The target is a SnoaL-like domain-containing protein from Gammaproteobacteria: MDDLPTLIRRLTDLEAIRDLVRRYAHYVWQGQALNAVDLFAVDGLMDMGPDGVIKGRQNLRAIYAEKVGGDLLLHPFVHNHVIDYGPDDCGDVVEAAGTCYLDLRCVRDGQSLMGSGYYQDVYVREQGVWKFRSRKLNMCYLAKPVDGWL

The starting binder is an antibody Fv: VH: EVQLVESGAEVKKPGASVKVSCKASGYTSTIPAIHWVRQAPGQRLEWMGWILSLWLWTKYSQKFQDRVTITRDTSASTAYMELSSLRSEDTAIYYCARMRQRTIERGGTYYLYYEAYWGQGTLVTVSS VL: QSALTQPASVSGSPGQSITISCTGTSSDVFGDTDISWFQQHPGKAPKLMLYDDSNRPSGVSSRFSGSKSGNTASLTISGLQAEDEADYYCSSEPGPLELVFGGGTKLTVL

Computed backbone of the complex, before any changes:
Amino acid sequence: MDDLPTLIRRLTDLEAIRDLVRRYAHYVWQGQALNAVDLFAVDGLMDMGPDGVIKGRQNLRAIYAEKVGGDLLLHPFVHNHVIDYGPDDCGDVVEAAGTCYLDLRCVRDGQSLMGSGYYQDVYVREQGVWKFRSRKLNMCYLAKPVDGWL
Amino acid sequence: EVQLVESGAEVKKPGASVKVSCKASGYTSTIPAIHWVRQAPGQRLEWMGWILSLWLWTKYSQKFQDRVTITRDTSASTAYMELSSLRSEDTAIYYCARMRQRTIERGGTYYLYYEAYWGQGTLVTVSS
Amino acid sequence: QSALTQPASVSGSPGQSITISCTGTSSDVFGDTDISWFQQHPGKAPKLMLYDDSNRPSGVSSRFSGSKSGNTASLTISGLQAEDEADYYCSSEPGPLELVFGGGTKLTVL
């Protein structure tokens, strides 16, 4: 049986992790790419699947500043966020994992695209703040609306 | 079985352009990120640039950025490298390659994995 | 543009061990990057031998090993065989989404 302080900590941690993915999507919508990068831990990484991995917040800042918001306009919708919060039998939880599902509307090279996928996330508590340790993007499809989802 | 197949050898005159194609097969849903690397006779490998598969982001070597354009046709699983304003020193074998790290999760642990597949190379000869 | 310096050539006899070095121009740039090694036989495309400084892909002999210390990475080939005669290139990512190759080292098996 968890005592009240432990339950409150679990609930606030879960809500902070839920807010983390929502704020990432929000910043991407608003073209605030560097604010989205600040949601990563210092040693955090972004795995773009077949496009590879960007390691470290400094490298993420460089790439996001150059590439996000230019000819690539992104409107992500995040949902169905499943969080695997660690064992609750001792101490403070400092790491969690989750799956965050994604629908995406975007413009790439003047073409409207629609897609769906999911993030495989690891979250870490860095100096009292929940951050992305890693995100792995799995885009299941991304296609022109007229082409369908094949 | 991942394969990268490049277009055939080309002979060009100085000042012309060349466009080399690289067709990827063995993929079902995700088009691979493609690097372009060249090698002049007896010389070292030179990275020219690449194009990412999902976002079509490109990055070019500073040496080539004014003359190279890398594109792809997602409907044909094909990447292209176009080099303009050709000079005799552009005579080389042009390779496409997939050389990229990614993560694999096993039992809650993340591992870095590196894929390296090369096309057969395309000889481009620039002569007057 | 970053430079990776390799010796132009190295040689060894069958059964010996040899080491090929790859030295960066800046230890803070080099020390933060992962080094890969490629083998290239004449007329062939390069083949990945090591990645992430020391990891072998599937199908690469355990005779190939790697290390990195400071701004120098090393490829070591033990039990040298005639088929190891080839050119060897190191590569690194000096910045995000950038790639550079060393000048290459010709290995001769005497």

The site includes the target's Asp47 to Lys55 stretch, which turns at Pro50 and Asp51, a helix bearing Ile63, Glu66 and Lys67, and a group of leucines near Arg108. Binder residues carry a VH or VL label and are numbered sequentially along each chain. Every binding verdict rests on a predicted rating of the interface, and the structures too are computed, not measured.

Q: VL Pro94, in CDR-L3, has no lasting contact with the target. What does P94E do?

A: It ranks better and becomes the working design. The glutamate makes no steady contact either, though VH Lys59 now rests against the target's Glu66. The benefit may be indirect, perhaps through the shape of the loop.

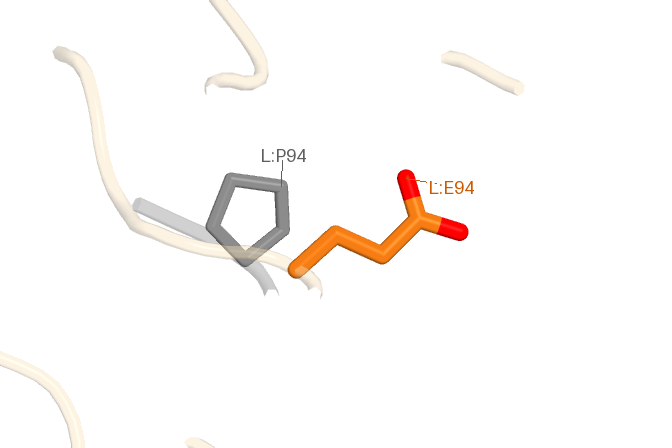
VL P94E is shown with the old side chain gray and the new one orange; target residues, blue in close-ups, are too distant to appear. These views use one predicted model apiece and draw its polar contacts as dashes; only those that persist from model to model count as bonds in the text.

Q: VH Arg100, in CDR-H3, lies against the target's Pro50. How does R100Y fare?

A: Predicted binding is improved, and the change is kept. The tyrosine sits on the target's Gly52, and VH Trp57 gains contact with target Val68. A flat ring plausibly suits the backbone that a glycine leaves exposed.

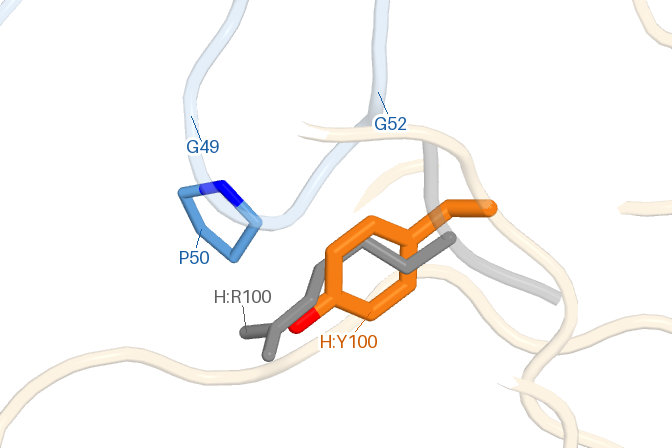
VH R100Y is shown with target Gly49, Pro50 and Gly52.

Q: VH Ala33 and Ser53 hydrogen-bond to the target's Pro50 and Asp51 respectively, VH Trp50 touches its Ile63, and VH Lys59 pairs with its Glu66. What follows from VH A33L/W50Q/S53D/K59Y?

A: The design ranks far worse and is dropped. No reliable bound arrangement emerges. An aspartate beside the target's Asp51 may be repelled, but the four changes cannot be separated.

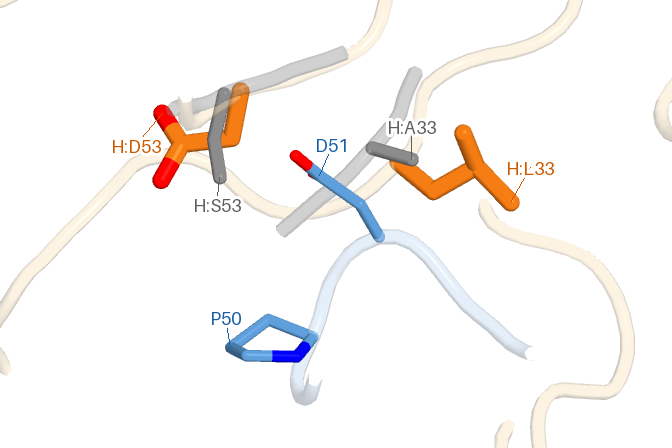
VH S53D and A33L appear beside target Pro50 and Asp51.

Q: VH Ala33 meets the target's Pro50 and Asp51, VH Leu54 its Asp51, Arg108 and Met139, VH Leu56 its Arg108, and VH Tyr100 its Gly52. What about VH A33R/L54E/L56D/Y100F?

A: Predicted binding is greatly reduced. VH Arg33 adds hydrogen bonds to the target backbone, and VH Glu54 forms a salt bridge with target Arg108. However, VH Asp56 sits near the like charge of target Asp109, and the VH Lys59 salt bridge and VH Ser53 side-chain bond disappear. The new polar contacts apparently cannot cover these costs.

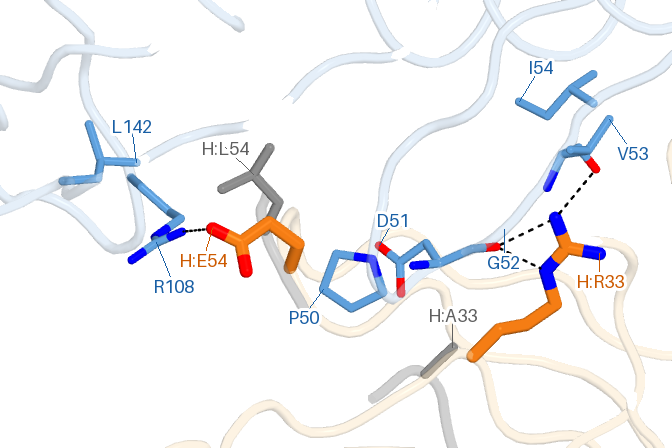
VH L54E and A33R are shown with target Pro50, Asp51, Val53 and Arg108.

Q: VH Thr103, in CDR-H3, hydrogen-bonds to the target's Asp47 through both side chain and backbone, and to its Lys136 through the backbone. What happens with T103E?

A: This ranks far worse. The glutamate finds no stable partner, and VH Ala33 loses its backbone bond to target Pro50. A small hydroxyl can donate a hydrogen bond to aspartate, whereas a carboxylate is probably pushed away.

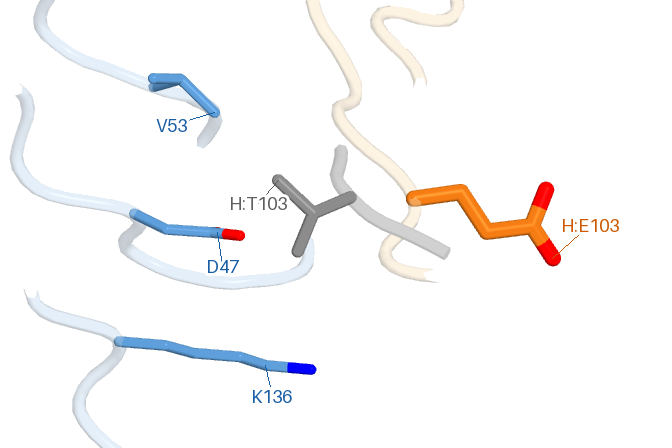
VH T103E is drawn with target Asp47, Val53 and Lys136.

Q: VH Thr30 touches the target's Pro50, VH Leu52 its Asp51, and the VH Thr58 backbone its Lys67, while VH Tyr110 has no regular partner. Where does VH T30R/L52Y/T58R/Y110N land?

A: It ranks worse. Those contacts persist, VH Arg58 adds a salt bridge to target Asp109, and VH Asn110 grazes target Val122 and Ser134. The contacts do not explain the decline.

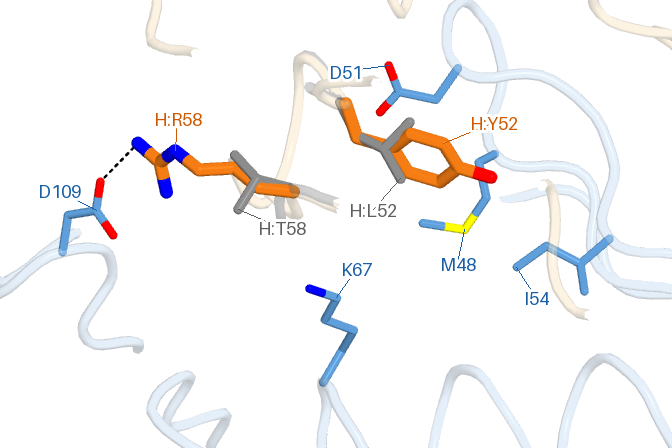
VH L52Y and T58R appear with target Met48, Asp51, Lys67 and Asp109.

Q: VH Ile31 and Pro32 brush the target's Pro50 turn, VH Leu56 leans on its Arg108, and VH Leu112 skims its Val53 and Lys55. What comes of VH I31Y/P32D/L56D/L112W?

A: Predicted binding is sharply reduced, and the antibody can no longer be placed with confidence. Extra bulk or acids near target aspartates could be responsible, but no single change is isolated.

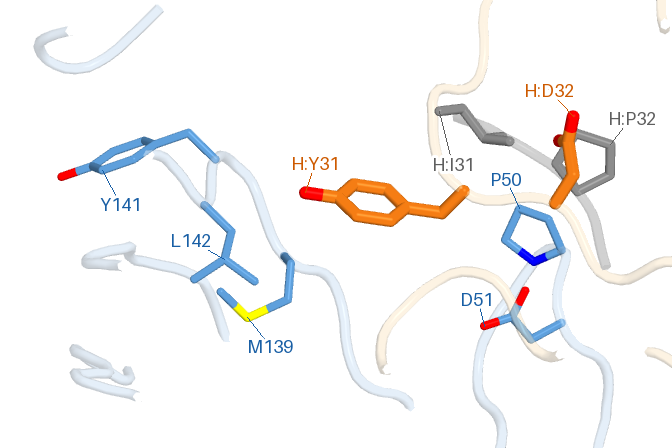
VH I31Y and P32D are shown with target Pro50, Asp51, Met139, Tyr141 and Leu142.

Q: VH Leu52, in CDR-H2, rests against the target's Asp51. What does L52M do on its own?

A: The design ranks worse, although methionine keeps that contact and also reaches target Met48. Leucine's compact, branched shape may fit better than a longer, flexible chain.

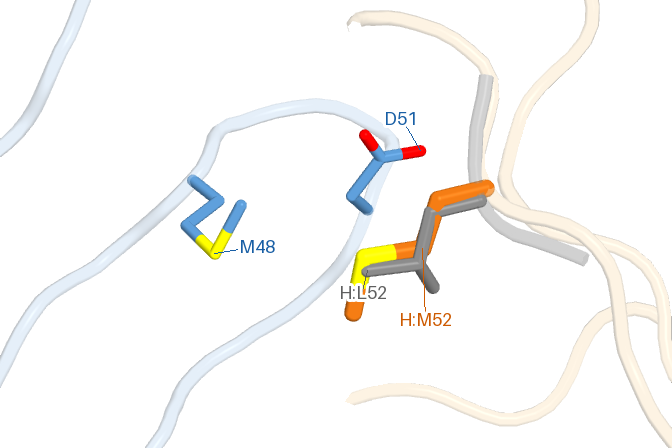
VH L52M is drawn beside target Met48 and Asp51.

Q: VH Trp50, in CDR-H2, contacts Ile63 on the target's helix. How does W50L compare?

A: Predicted binding is reduced. Leucine loses touch with the target, and although VL Leu97 picks up target Ile63, hydrogen bonds from VH Ser53 and Thr58 are lost. The large ring probably both reaches the helix and braces its own loop.

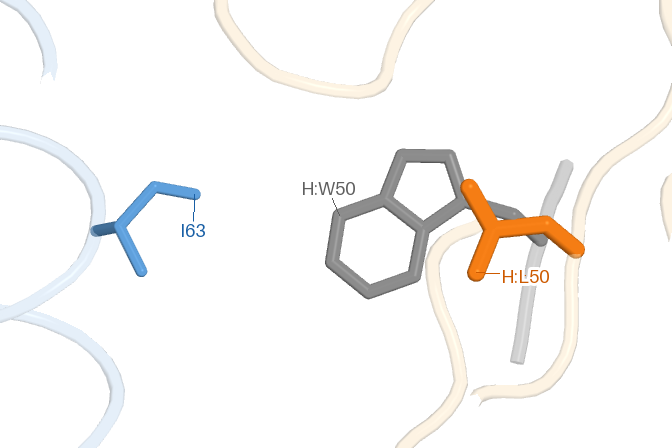
VH W50L is shown with target Ile63.

Q: VH Trp57, also in CDR-H2, nestles among the target's Ile63, Lys67, Val68 and Leu72. What is the effect of W57D?

A: Predicted binding is essentially unchanged, and the working design keeps tryptophan. The antibody shifts, and the aspartate forms salt bridges with target Lys67 and Arg108 while approaching the like charge of target Glu66. Charge pairing seems to offset the lost hydrophobic contact.

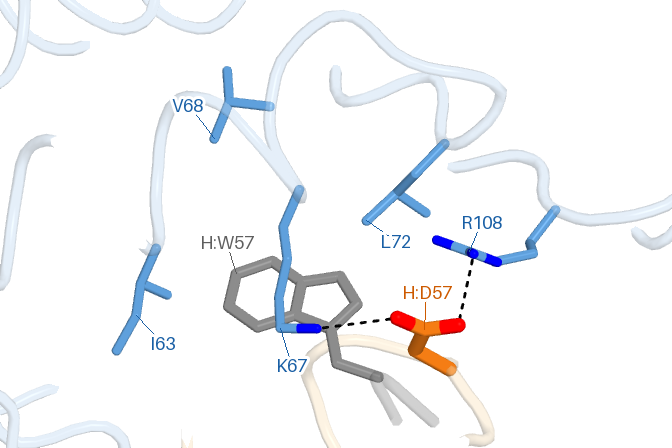
VH W57D appears among target Ile63, Lys67, Val68, Leu72 and Arg108.

Q: Return to VH Leu52, against the target's Asp51. What about L52F?

A: It ranks worse. The ring keeps the same partner, and VH Trp57 and Tyr110 gain contacts elsewhere. Together with the methionine result, this suggests a space sized for leucine.

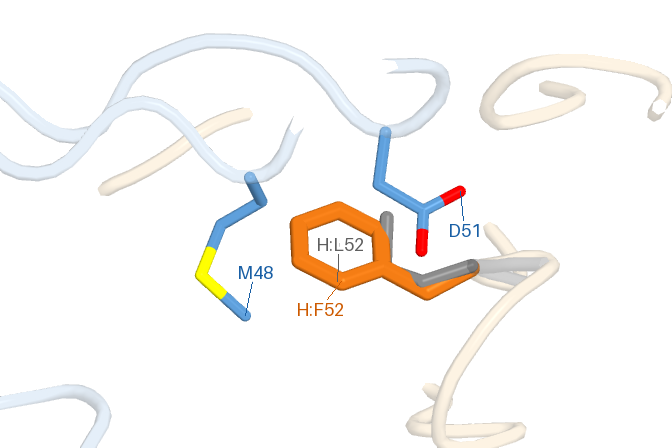
VH L52F is shown with target Met48 and Asp51.

Q: VL Pro96, in CDR-L3, lies along the target's Asn59, Ala62 and Ile63. What does P96R bring?

A: It reduces predicted binding. Arginine hydrogen-bonds to target Asn59 but gives up the other two partners, and VH Trp50 also loses target Ile63. New backbone bonds nearby apparently cannot replace proline's close fit on the helix.

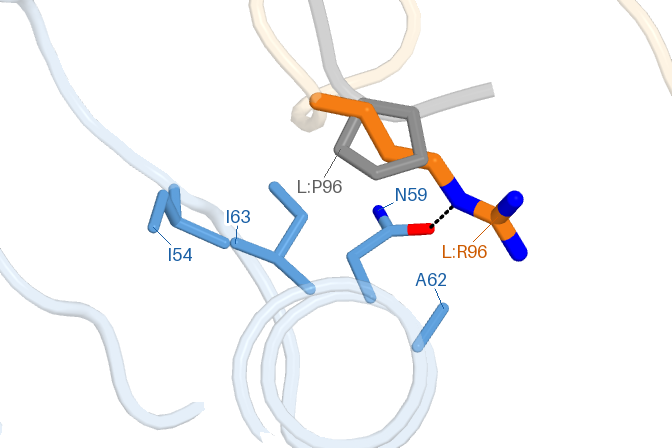
VL P96R is drawn with target Ile54, Asn59, Ala62 and Ile63.

Q: VH Pro32 grazes the target's Pro50 and Asp51, VH Leu56 touches its Arg108, VH Tyr100 covers its Gly52, and VH Tyr114 has no lasting partner. How does VH P32G/L56G/Y100R/Y114L fare?

A: It ranks better and becomes the working design. The restored VH Arg100 hydrogen-bonds to the backbone of target Pro50, and VH Trp55 extends to target Cys106 and Arg108. VH Gly32 still only grazes the turn, and VH Gly56 and Leu114 make no steady contact. The glycines may let the loops settle, but no change can take sole credit, and tyrosine outranks arginine at VH 100 in the earlier single change.

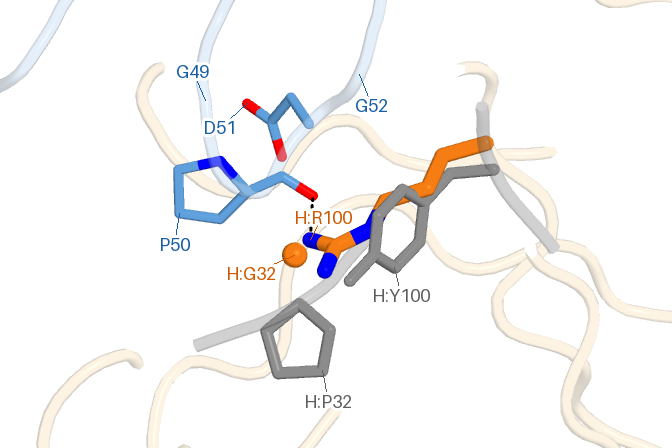
VH Y100R and P32G appear with target Gly49, Pro50, Asp51 and Gly52.

Q: VH Gly32, in CDR-H1, only lightly meets the target's Pro50 and Asp51. What happens with G32Y?

A: Predicted binding is greatly reduced. Tyrosine presses on target Pro50, while VH Ala33 and Arg100 both lose their hydrogen bonds to it. The ring likely crowds its neighbors off the turn.

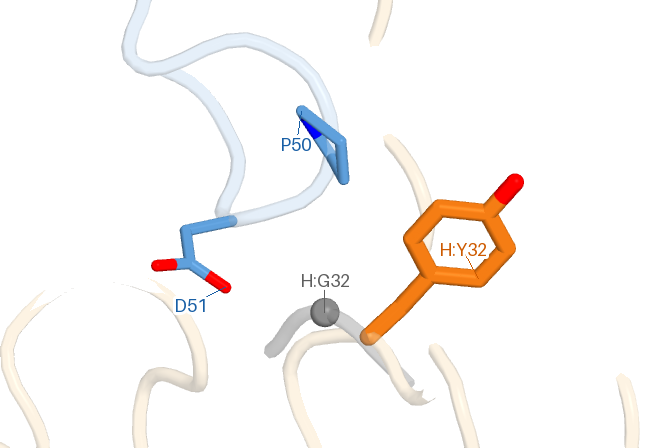
VH G32Y is shown beside target Pro50 and Asp51.

Q: VH Gln101, in CDR-H3, pairs backbone to backbone with the target's Val53. What does Q101D do?

A: The ranking is about the same, so glutamine stays. Aspartate keeps the pairing and adds a salt bridge to target Lys55. The backbone bond is probably what matters here, and either residue supplies it.

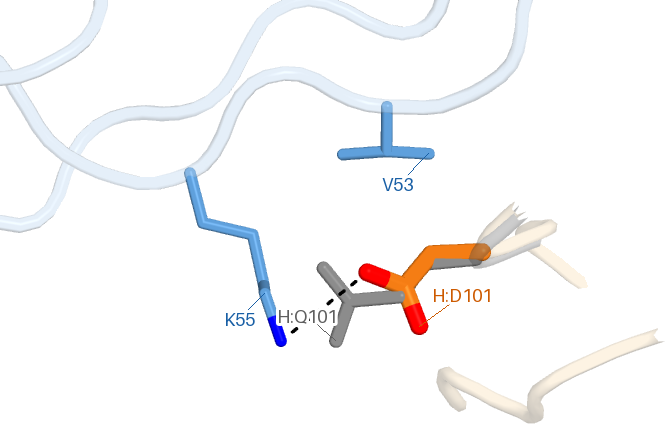
VH Q101D is drawn with target Val53 and Lys55.

Q: VH Gly32 and Leu52 sit by the target's Asp51, VH Trp57 spans its Met48 and the helix region, and the VH Thr58 backbone bonds to its Lys67. Where does VH G32A/L52Q/W57P/T58F land?

A: It ranks far worse, with no trustworthy placement on the target. Proline may distort CDR-H2 while removing its broad ring, though the other changes could contribute.

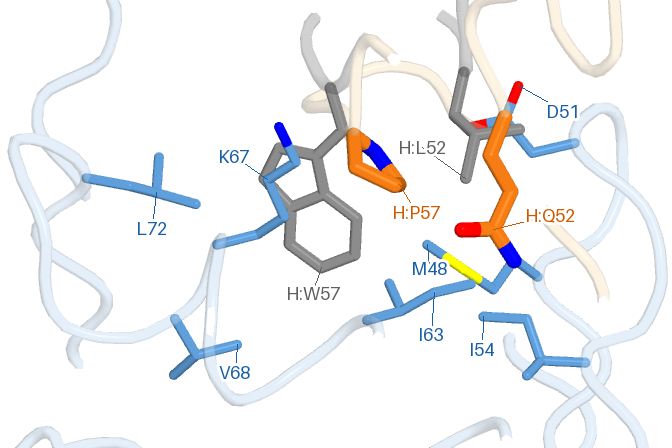
VH W57P and L52Q are laid onto the earlier design's pose, with target Met48, Asp51, Ile63 and Lys67.

The best design overall carries VL P94E and VH P32G/L56G/Y114L, with VH 100 back at arginine. It ranks far better than the start and has a confidently predicted interface: VH: EVQLVESGAEVKKPGASVKVSCKASGYTSTIGAIHWVRQAPGQRLEWMGWILSLWGWTKYSQKFQDRVTITRDTSASTAYMELSSLRSEDTAIYYCARMRQRTIERGGTYYLYLEAYWGQGTLVTVSS VL: QSALTQPASVSGSPGQSITISCTGTSSDVFGDTDISWFQQHPGKAPKLMLYDDSNRPSGVSSRFSGSKSGNTASLTISGLQAEDEADYYCSSEEGPLELVFGGGTKLTVL

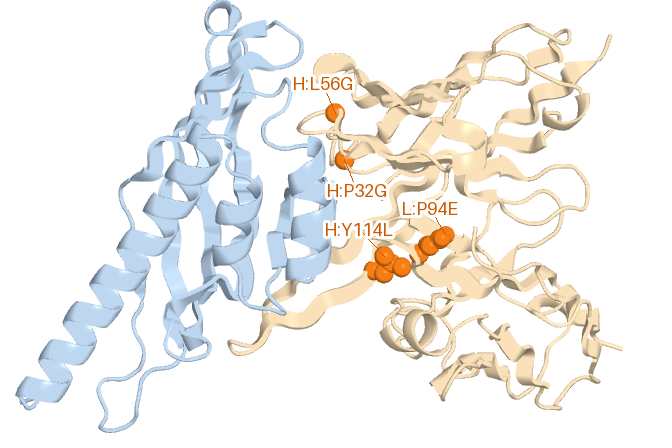
The final complex shows the target in pale blue, the binder in pale orange, and side chains that differ from the start as orange spheres.

The predictions favor a binder that holds the target's Pro50 to Val53 stretch through backbone hydrogen bonds from VH Ala33, Ser53, Leu54 and Gln101. Around it they favor a small residue at VH 32, leucine at VH 52, arginine or tyrosine at VH 100 depending on context, and a small hydrogen-bond donor at VH 103 facing target Asp47.

Nonpolar contact comes from VH Trp55 on the target's leucines and from VL Pro96 and VH Trp57 on its helix, although aspartate ranks similarly at VH 57. A large ring is preferred at VH 50. VH Lys59 and VL Asp34 complement the target's Glu66 and Lys55.

The predictions disfavor an acid facing target Asp47, bulk at VH 32, and longer or aromatic side chains at VH 52. Acids near the target's other aspartates are suspect too, and an added salt bridge does not by itself promise better predicted binding.